Student: The target is a response regulatory domain-containing protein from Cyanobacteriota: MSKTVLIVDDEADALAIAVLALQMKTDWILLQASSGHQALEIILEQKPDLILLDMMMPDMDGRATLKKIREKYDSQALPVILVTAKVQPISQTGIDPNDVTTVFIKPFRPLELADQIRTVLGWSN

The starting nanobody, numbered sequentially like the target, is: QVQLVESGGGLVQAGGSLRLSCAASGFTLSKFSVAWFRRAPGKEREFVAAIRRGSGSTYYADSVKGRFTISRDHAKNTVSLQMNSLRPEDTAVYYCAALLAYGAGVDYEENYDYWGQGTRVTVSA

Modelled complex:
């Protein structure tokens, strides 16, 4: 059964690159959100198998979005990978490490993104 | 809530061995890359050894290669550092640290999310 992945990033170019990278290497269904609010609307309509959630977004950032997601779904029901441009200790962000699968650092290597997701989630090809 | 606790430190004669253990509570340690750092009296904290999440690849400072072995015990939710052929210059407080981000450098202390309080190792001549 094909996986559904929601990609959340307010930067259109970053969204497009991530979608293209996953399309090249997978048969996954790719949903896109340009804000935390839009992501929450999409999740209500269709629960994805994974969310790639950018940390830095205007209005409703990745932390606030994650908090809303965890009000309904625990990490086993809905894995979340946080995406950030800068390495910083997650302990300084107030995010519970149990609420996320891991953190990915931008920029992605496009040809590696799908395999990195498969590795951290234990998904098969 | 998330805690790392080191154990196994103590006084040992040069040439002897010690095994340090790092136990995690409040999270699953296998989701993290784990490292040991140490601080000798009057010195800055320095990298000793690390084991990556996923691959389990191991990394060692030059000063400990061939003498120290880092390993992971998934069942006990621990990481251990076997220290053989100990020398007086190995005298330090040893710290366990955990890193959630995938792909971040394991030998940079500023990347680490959580730290233990340390366990003292004293190697006498």
């Amino acid at each position: 059964m094909s996986k559904t992945v929601l990609i959340v990033d307010d930067e259109a170019d970053a969204l497009a690159i991530a979608v293209l990278a996953l399309q090249m290497k997978t048969d996954w269904i790719l949903l896109q959100a340009s804000s935390g609010h839009q992501a929450l609307e999409i999740i209500l309509e269709q629960k994805p198998d994974l969310i790639l959630l950018d940390m830095m977004m205007p209005d409703m950032d990745g932390r606030a979005t994650l908090k809303k997601i965890r009000e309904k779904y625990d990490s086993q029901a809905l894995p979340v990978i946080l995406v950030t441009a800068k390495v910083q200790p997650i302990s300084q962000t107030g995010i519970d490490p149990n609420d996320v699968t891991t953190v990915f650092i931008k920029p992605f290597r496009p040809l590696e993104l799908a395999d990195q997701i498969r590795t951290v989630l234990g998904w098969s090809n | 809530q998330v805690q790392l606790v080191e154990s196994g430190g103590g006084l040992v004669q040069a040439g002897g061995s010690l095994r340090l253990s790092c136990a995690a509570s409040g999270f699953t340690l296998s989701k993290f890359s784990v490292a040991w750092f140490r601080r000798a009296p009057g010195k800055e904290r320095e990298f000793v050894a690390a084991i990556r999440r996923g691959s389990g690849s191991t990394y060692y400072a030059d000063s400990v290669k061939g003498r120290f072995t880092i390993s992971r015990d998934h069942a006990k939710n621990t990481v251990s550092l076997q220290m053989n052929s100990l020398r007086p210059e190995d005298t330090a407080v040893y710290y366990c640290a955990a890193l959630l981000a995938y792909g971040a450098g394991v030998d940079y202390e500023e990347n680490y999310d959580y730290w233990g309080q340390g366990t003292r190792v004293t190697v006498s001549a």

Tutor: All structures and binding effects here are computed, not measured.

Student: Does Gly103Leu in the binder's CDR3 leave affinity intact?

Tutor: Predicted affinity actually increases, making this the current lead. Glycine has no steady target contact, while leucine only grazes target Gln116. Binder Leu100 also shifts its packing from target Pro97 to Val103, so the benefit may be indirect.

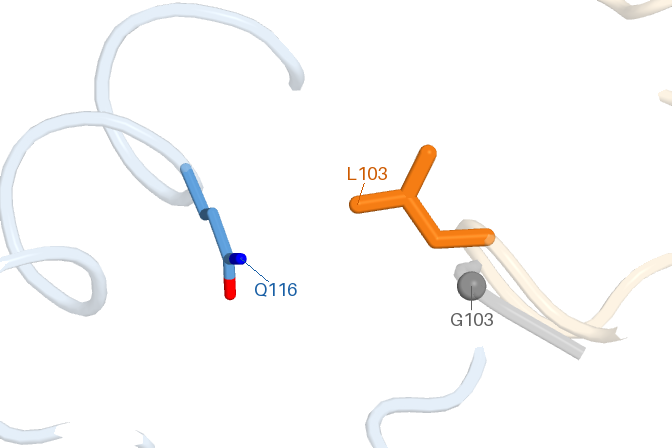
Gly103Leu near target Gln116, with the old side chain gray, the new one orange and target residues blue. The close-ups each come from a single predicted structure, whose polar contacts are dashed; the description keeps to bonds found in a majority of the models.

Student: Relative to the current lead, is the Asp113Tyr, Tyr114Gln variant tighter or looser?

Tutor: Far looser by prediction, with no reliable binding pose. In the lead, binder Asp113 rests against target Pro89 and Ile90 and hydrogen-bonds to the Ile90 backbone, while Tyr114 covers target Ile90, Ser91 and Pro97. Losing either the carboxylate or the ring could be responsible.

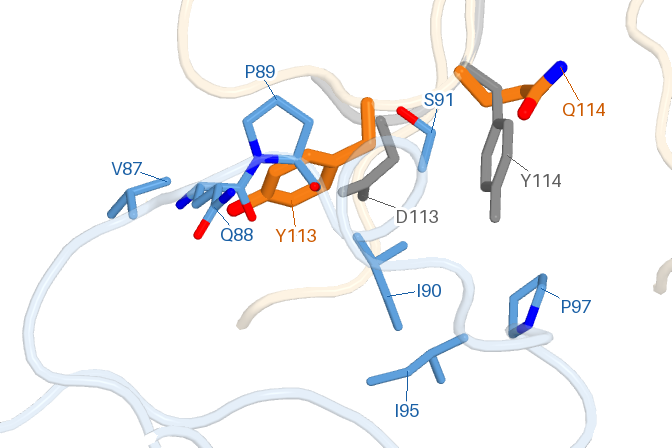
Asp113Tyr and Tyr114Gln overlaid on the earlier pose, near target Pro89, Ile90, Ser91 and Pro97.

Student: Might Phe32Leu in CDR1 be expected to bind more poorly?

Tutor: Yes, much poorer binding is expected. Binder Phe32 lies against target Pro97, and the leucine variant cannot be placed with confidence. Aromatic faces pair well with proline rings, so hydrophobicity alone is probably insufficient.

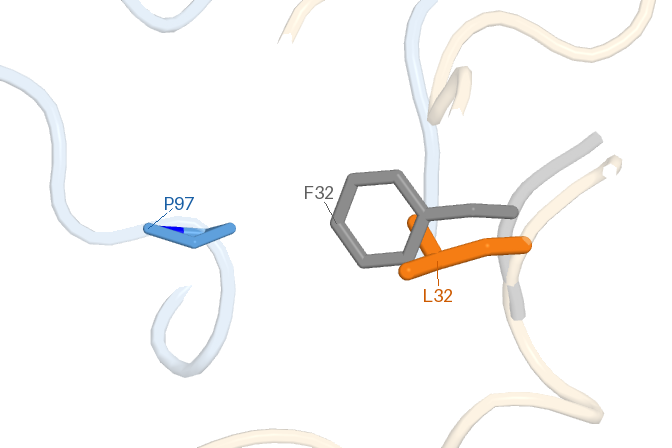
Phe32Leu beside target Pro97.

Student: Does Tyr108Glu in CDR3 preserve affinity?

Tutor: Yes, predicted affinity is about the same, and the lead keeps tyrosine. Neither residue steadily touches the target, although the backbone of binder Tyr102 loses a hydrogen bond to target Thr102.

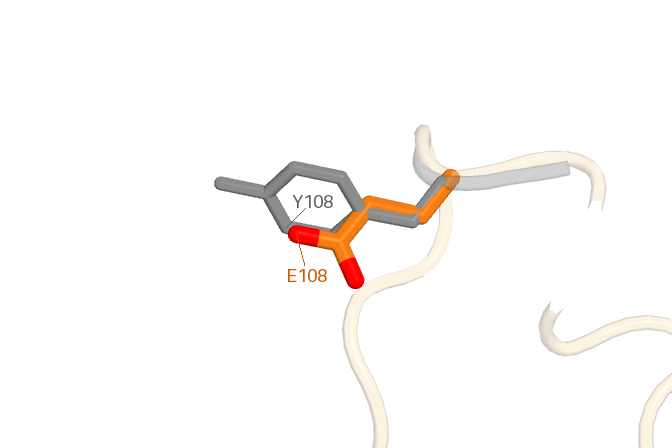
Tyr108Glu, with no target residue close enough to draw.

Student: Is binding tighter or looser with Val34Ala in CDR1 plus Ala101Met, Gly105Pro and Tyr112Phe in CDR3?

Tutor: Tighter in the predictions, and all four carry forward. Binder Met101 packs against target Val87 and Val103, where alanine makes only light contact. Binder positions 34 and 105 have no steady contact, 112 still grazes target Pro89, and Tyr114 loses its packing on target Ile90. The added nonpolar contact may help, but no mutation is isolated.

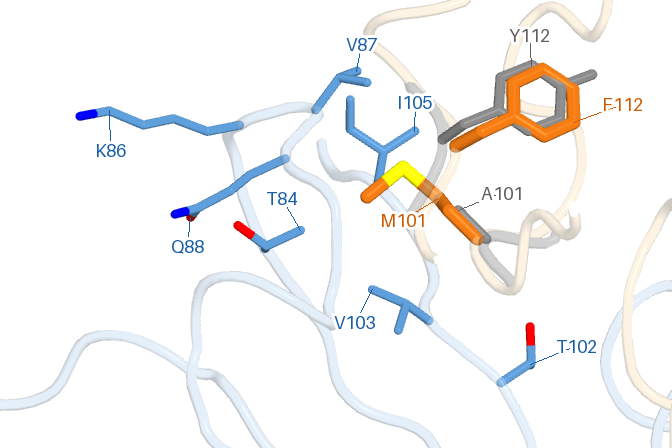
Ala101Met and Tyr112Phe, with target Val87, Thr102, Val103 and Ile105.

Student: Might Phe32Leu with Leu100Val weaken binding?

Tutor: Yes, a large loss is expected. Binder Leu32 gives up phenylalanine's contact with target Pro97. Val100 keeps target Ile90 and the backbone hydrogen bond to Thr102, but no longer packs against that threonine. Binder Lys31 also loses its hydrogen bonds to the target backbone. Both smaller side chains seem to fill the site less well.

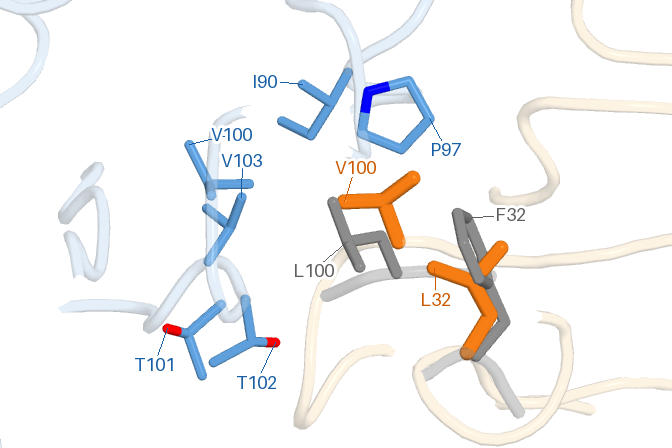
Leu100Val and Phe32Leu near target Ile90, Pro97 and Thr102.

Student: Does affinity survive Met101Gly, Leu103Glu, Asp113Thr and Tyr114Phe?

Tutor: No, computed affinity drops sharply, and no dependable pose emerges. These mutations remove the side chain lying on target Val87 and Val103, the carboxylate bonding to target Ile90 and the tyrosine's hydroxyl, while adding charge near target Gln116. Their effects cannot be separated.

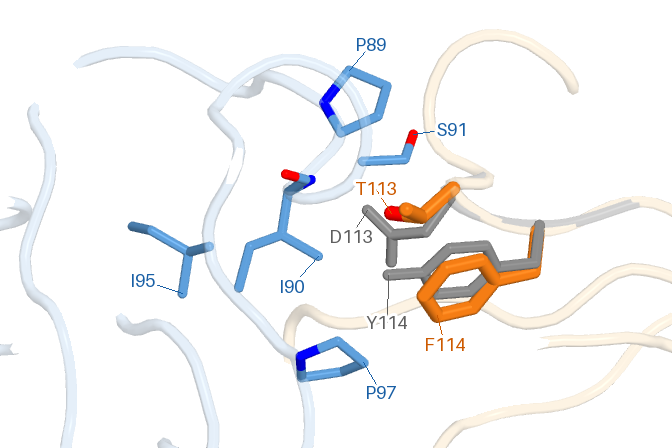
Asp113Thr and Tyr114Phe overlaid on the earlier pose, near target Pro89, Ile90, Ser91 and Pro97.

Student: Is the Leu100Ser, Asp113Tyr variant tighter or looser than the current lead?

Tutor: Much looser as modelled, with its placement uncertain. Small, polar serine probably cannot replace leucine's packing against target Ile90 and Thr102, and bulky tyrosine may not fit where aspartate meets the target backbone.

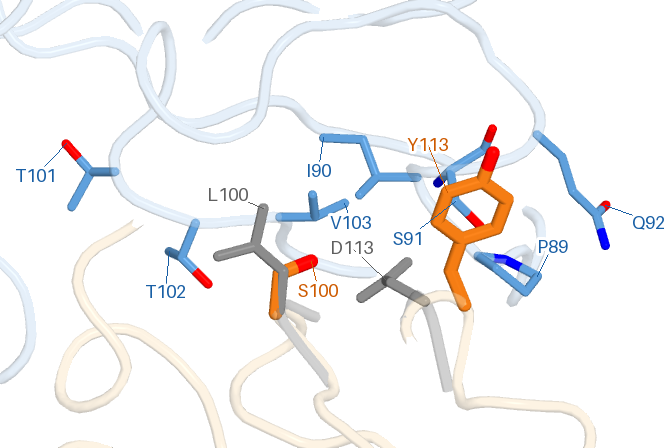
Asp113Tyr and Leu100Ser overlaid on the earlier pose, near target Pro89, Ile90 and Thr102.

Student: Might Arg53Ser in CDR2, together with Asn111Thr, Asp113Gly and Tyr114Asp, bind more poorly?

Tutor: Yes, poorer binding is expected. Binder Ser53 loses arginine's hydrogen bond to target Thr102, Thr111 only brushes target Val87 where asparagine packs, and Gly113 loses the bonds to target Ile90 and Ser91. Asp114 trades ring packing for a hydrogen bond to that serine, which apparently does not compensate.

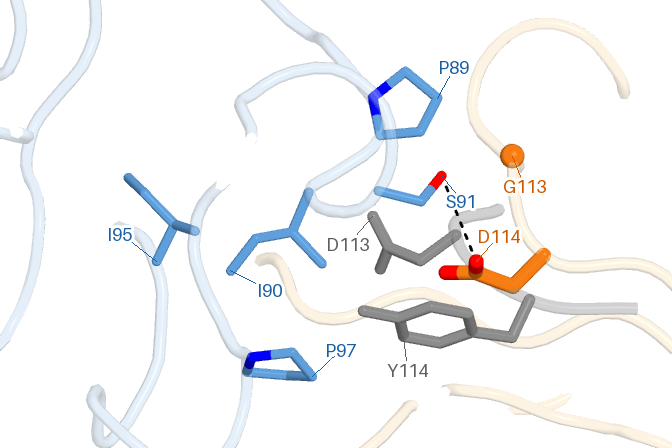
Asp113Gly and Tyr114Asp near target Pro89, Ile90, Ser91 and Pro97.

Student: Do Lys31Tyr and Tyr114Ser leave affinity intact?

Tutor: No, predicted affinity falls steeply, without a trustworthy pose. Binder Lys31 hydrogen-bonds to the backbone of target Pro97 and Val100, a job suited to its flexible, amine-tipped side chain. Tyr114 also touches that proline, so the pair plausibly weakens the same patch twice.

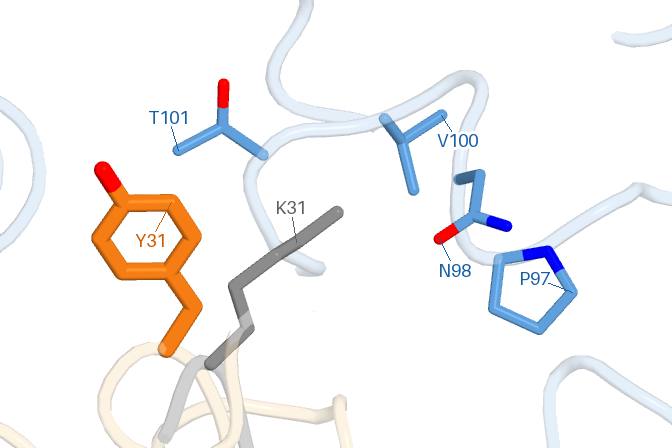
Lys31Tyr near target Pro97, Asn98, Val100 and Thr101.

Student: Is Arg53Ser alone tighter or looser?

Tutor: Tighter by prediction, and it becomes the current lead. Arginine's hydrogen bond to target Thr102 disappears and serine makes no lasting contact, so the contacts do not explain the gain. It does suggest that the earlier loss involving Arg53Ser comes from the accompanying CDR3 mutations.

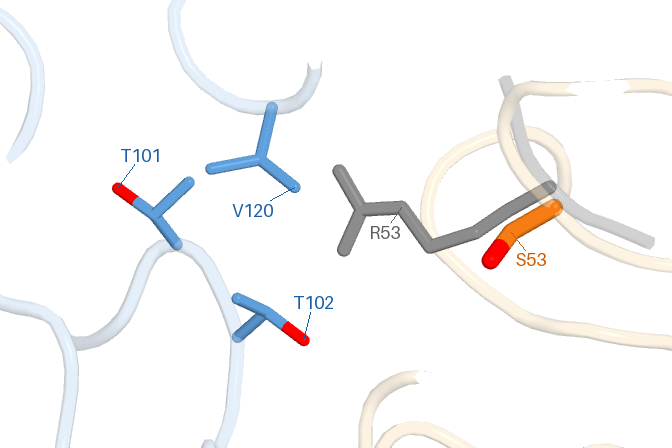
Arg53Ser near target Thr101, Thr102 and Val120.

Student: Might Ser57Pro with Met101Ala bind more poorly?

Tutor: No, it is expected to bind better, and both are kept. Binder position 57 in CDR2 has no steady contact either way. Ala101 retains target Val103 but releases Val87, which binder Ala104 picks up, while Tyr114 regains target Ile90. Methionine's reach therefore seems dispensable here.

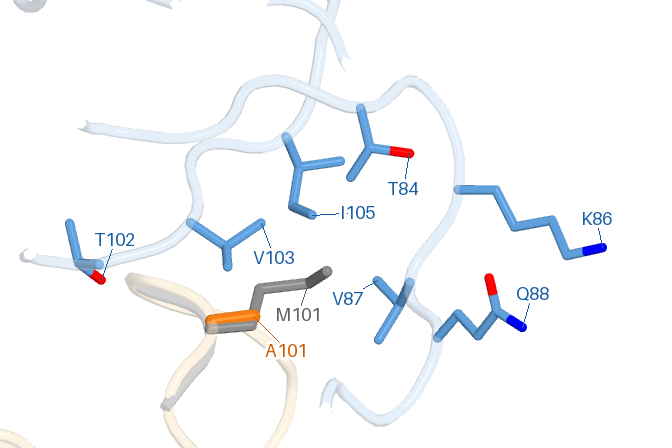
Met101Ala near target Val87, Val103 and Ile105.

Student: Does affinity hold with Phe32Tyr and Asn111Asp?

Tutor: No, modelled affinity drops. Binder Tyr32 only skims target Pro97, where phenylalanine packs. Asp111 touches target Val87 as asparagine does, but binder Ala104 loses that contact. A poorer fit on the proline would agree with Phe32Leu, though the new charge may also matter.

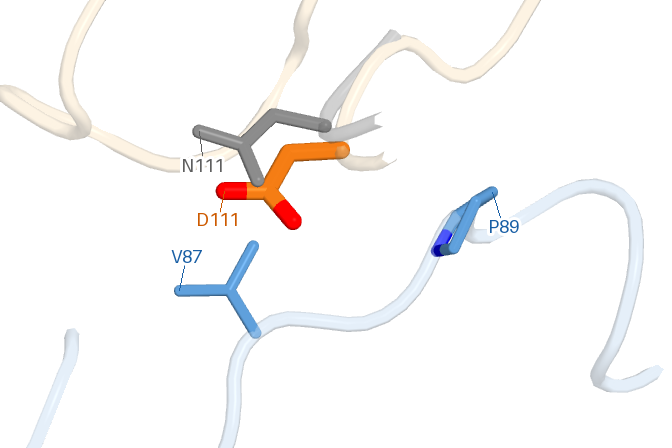
Asn111Asp near target Val87 and Pro89.

Student: Is binding tighter or looser with Leu100Tyr, Ala101Leu, Tyr102His and Asp113Met?

Tutor: Predicted binding is far looser, and the pose is unresolved. In the lead, binder residues 100 to 102 run along target Thr102 and Val103. Tyr102 pairs backbone to backbone with that valine and lies against target Phe104, Gln116 and Val120. Bulkier neighbours and a smaller ring may disturb this arrangement, while methionine lacks aspartate's hydrogen-bonding carboxylate.

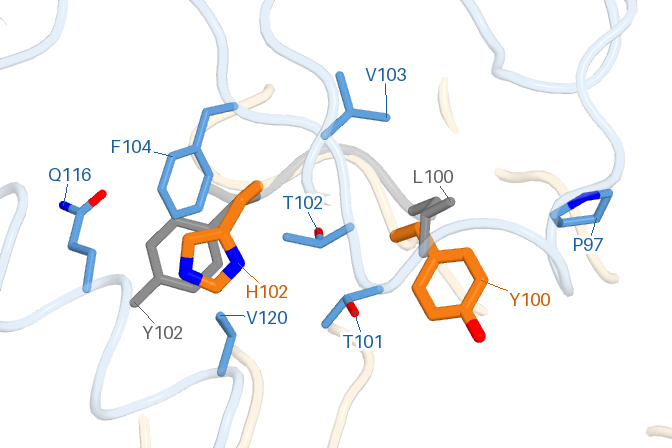
Tyr102His and Leu100Tyr near target Thr102, Val103, Phe104, Gln116 and Val120.

Student: Might Ser53Arg with Ser55Asp weaken binding?

Tutor: No, better binding is expected, and this becomes the current lead. Where serine has no steady contact, binder Arg53 now leans on target Val120, rather than bonding to Thr102 as before. Asp55 makes no steady target contact but might help orient the arginine. Given the gain from Arg53Ser, arginine's value seems to depend on its surroundings.

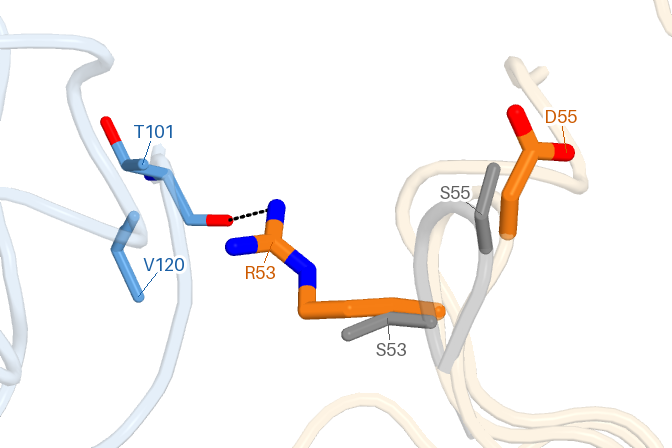
Ser53Arg and Ser55Asp near target Thr101 and Val120.

Student: Do Arg53Gln, Pro57Ser, Leu103Gly and Phe112Tyr leave affinity intact?

Tutor: No, predicted affinity drops, so the lead stands. Binder Gln53 gives up target Val120 and only grazes Thr102, and Gly103 loses the light touch on target Gln116. Contacts at 57 and 112 are unchanged. Undoing the favorable Gly103Leu plausibly contributes.

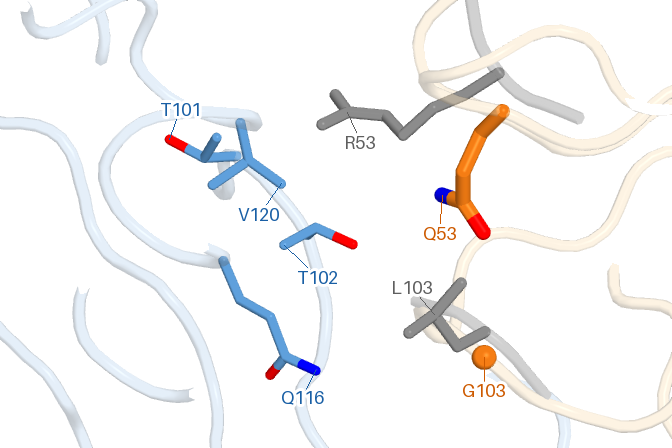
Arg53Gln and Leu103Gly near target Thr102, Gln116 and Val120.

Student: Which design is best overall?

Tutor: The current lead: QVQLVESGGGLVQAGGSLRLSCAASGFTLSKFSAAWFRRAPGKEREFVAAIRRGDGPTYYADSVKGRFTISRDHAKNTVSLQMNSLRPEDTAVYYCAALLAYLAPVDYEENFDYWGQGTRVTVSA

It carries Val34Ala, Ser55Asp, Ser57Pro, Gly103Leu, Gly105Pro and Tyr112Phe, with Arg53 and Ala101 restored. It is predicted to bind far better than the start, with a confidently modelled interface.

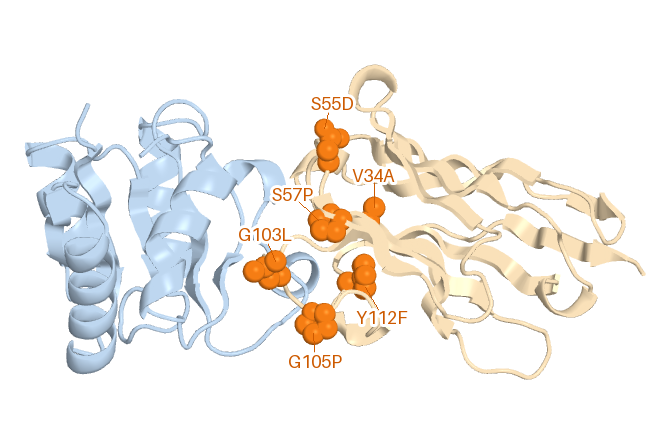
The final complex, with the target pale blue, the binder pale orange and side chains that differ from the start as orange spheres.

Student: What does this target want from a binder?

Tutor: The predictions favor a CDR3 that follows the target strand around Val103, with a nonpolar leucine at binder position 100, alanine sufficing at 101, and Tyr102 reaching target Phe104, Gln116 and Val120. They favor a short carboxylate at binder 113 for the target Ile90 backbone, the rings of Phe32 and Tyr114 against target Pro97, and Lys31 bonding to the nearby target backbone. Of the preferences, Phe32 has the most direct support, since the others rest on combined mutations.

They argue against replacing that phenylalanine with leucine or tyrosine, or changing several of these anchors together. The retained mutations all lie at positions with little or no direct contact, so the predictions favor preserving the core and tuning the loops around it.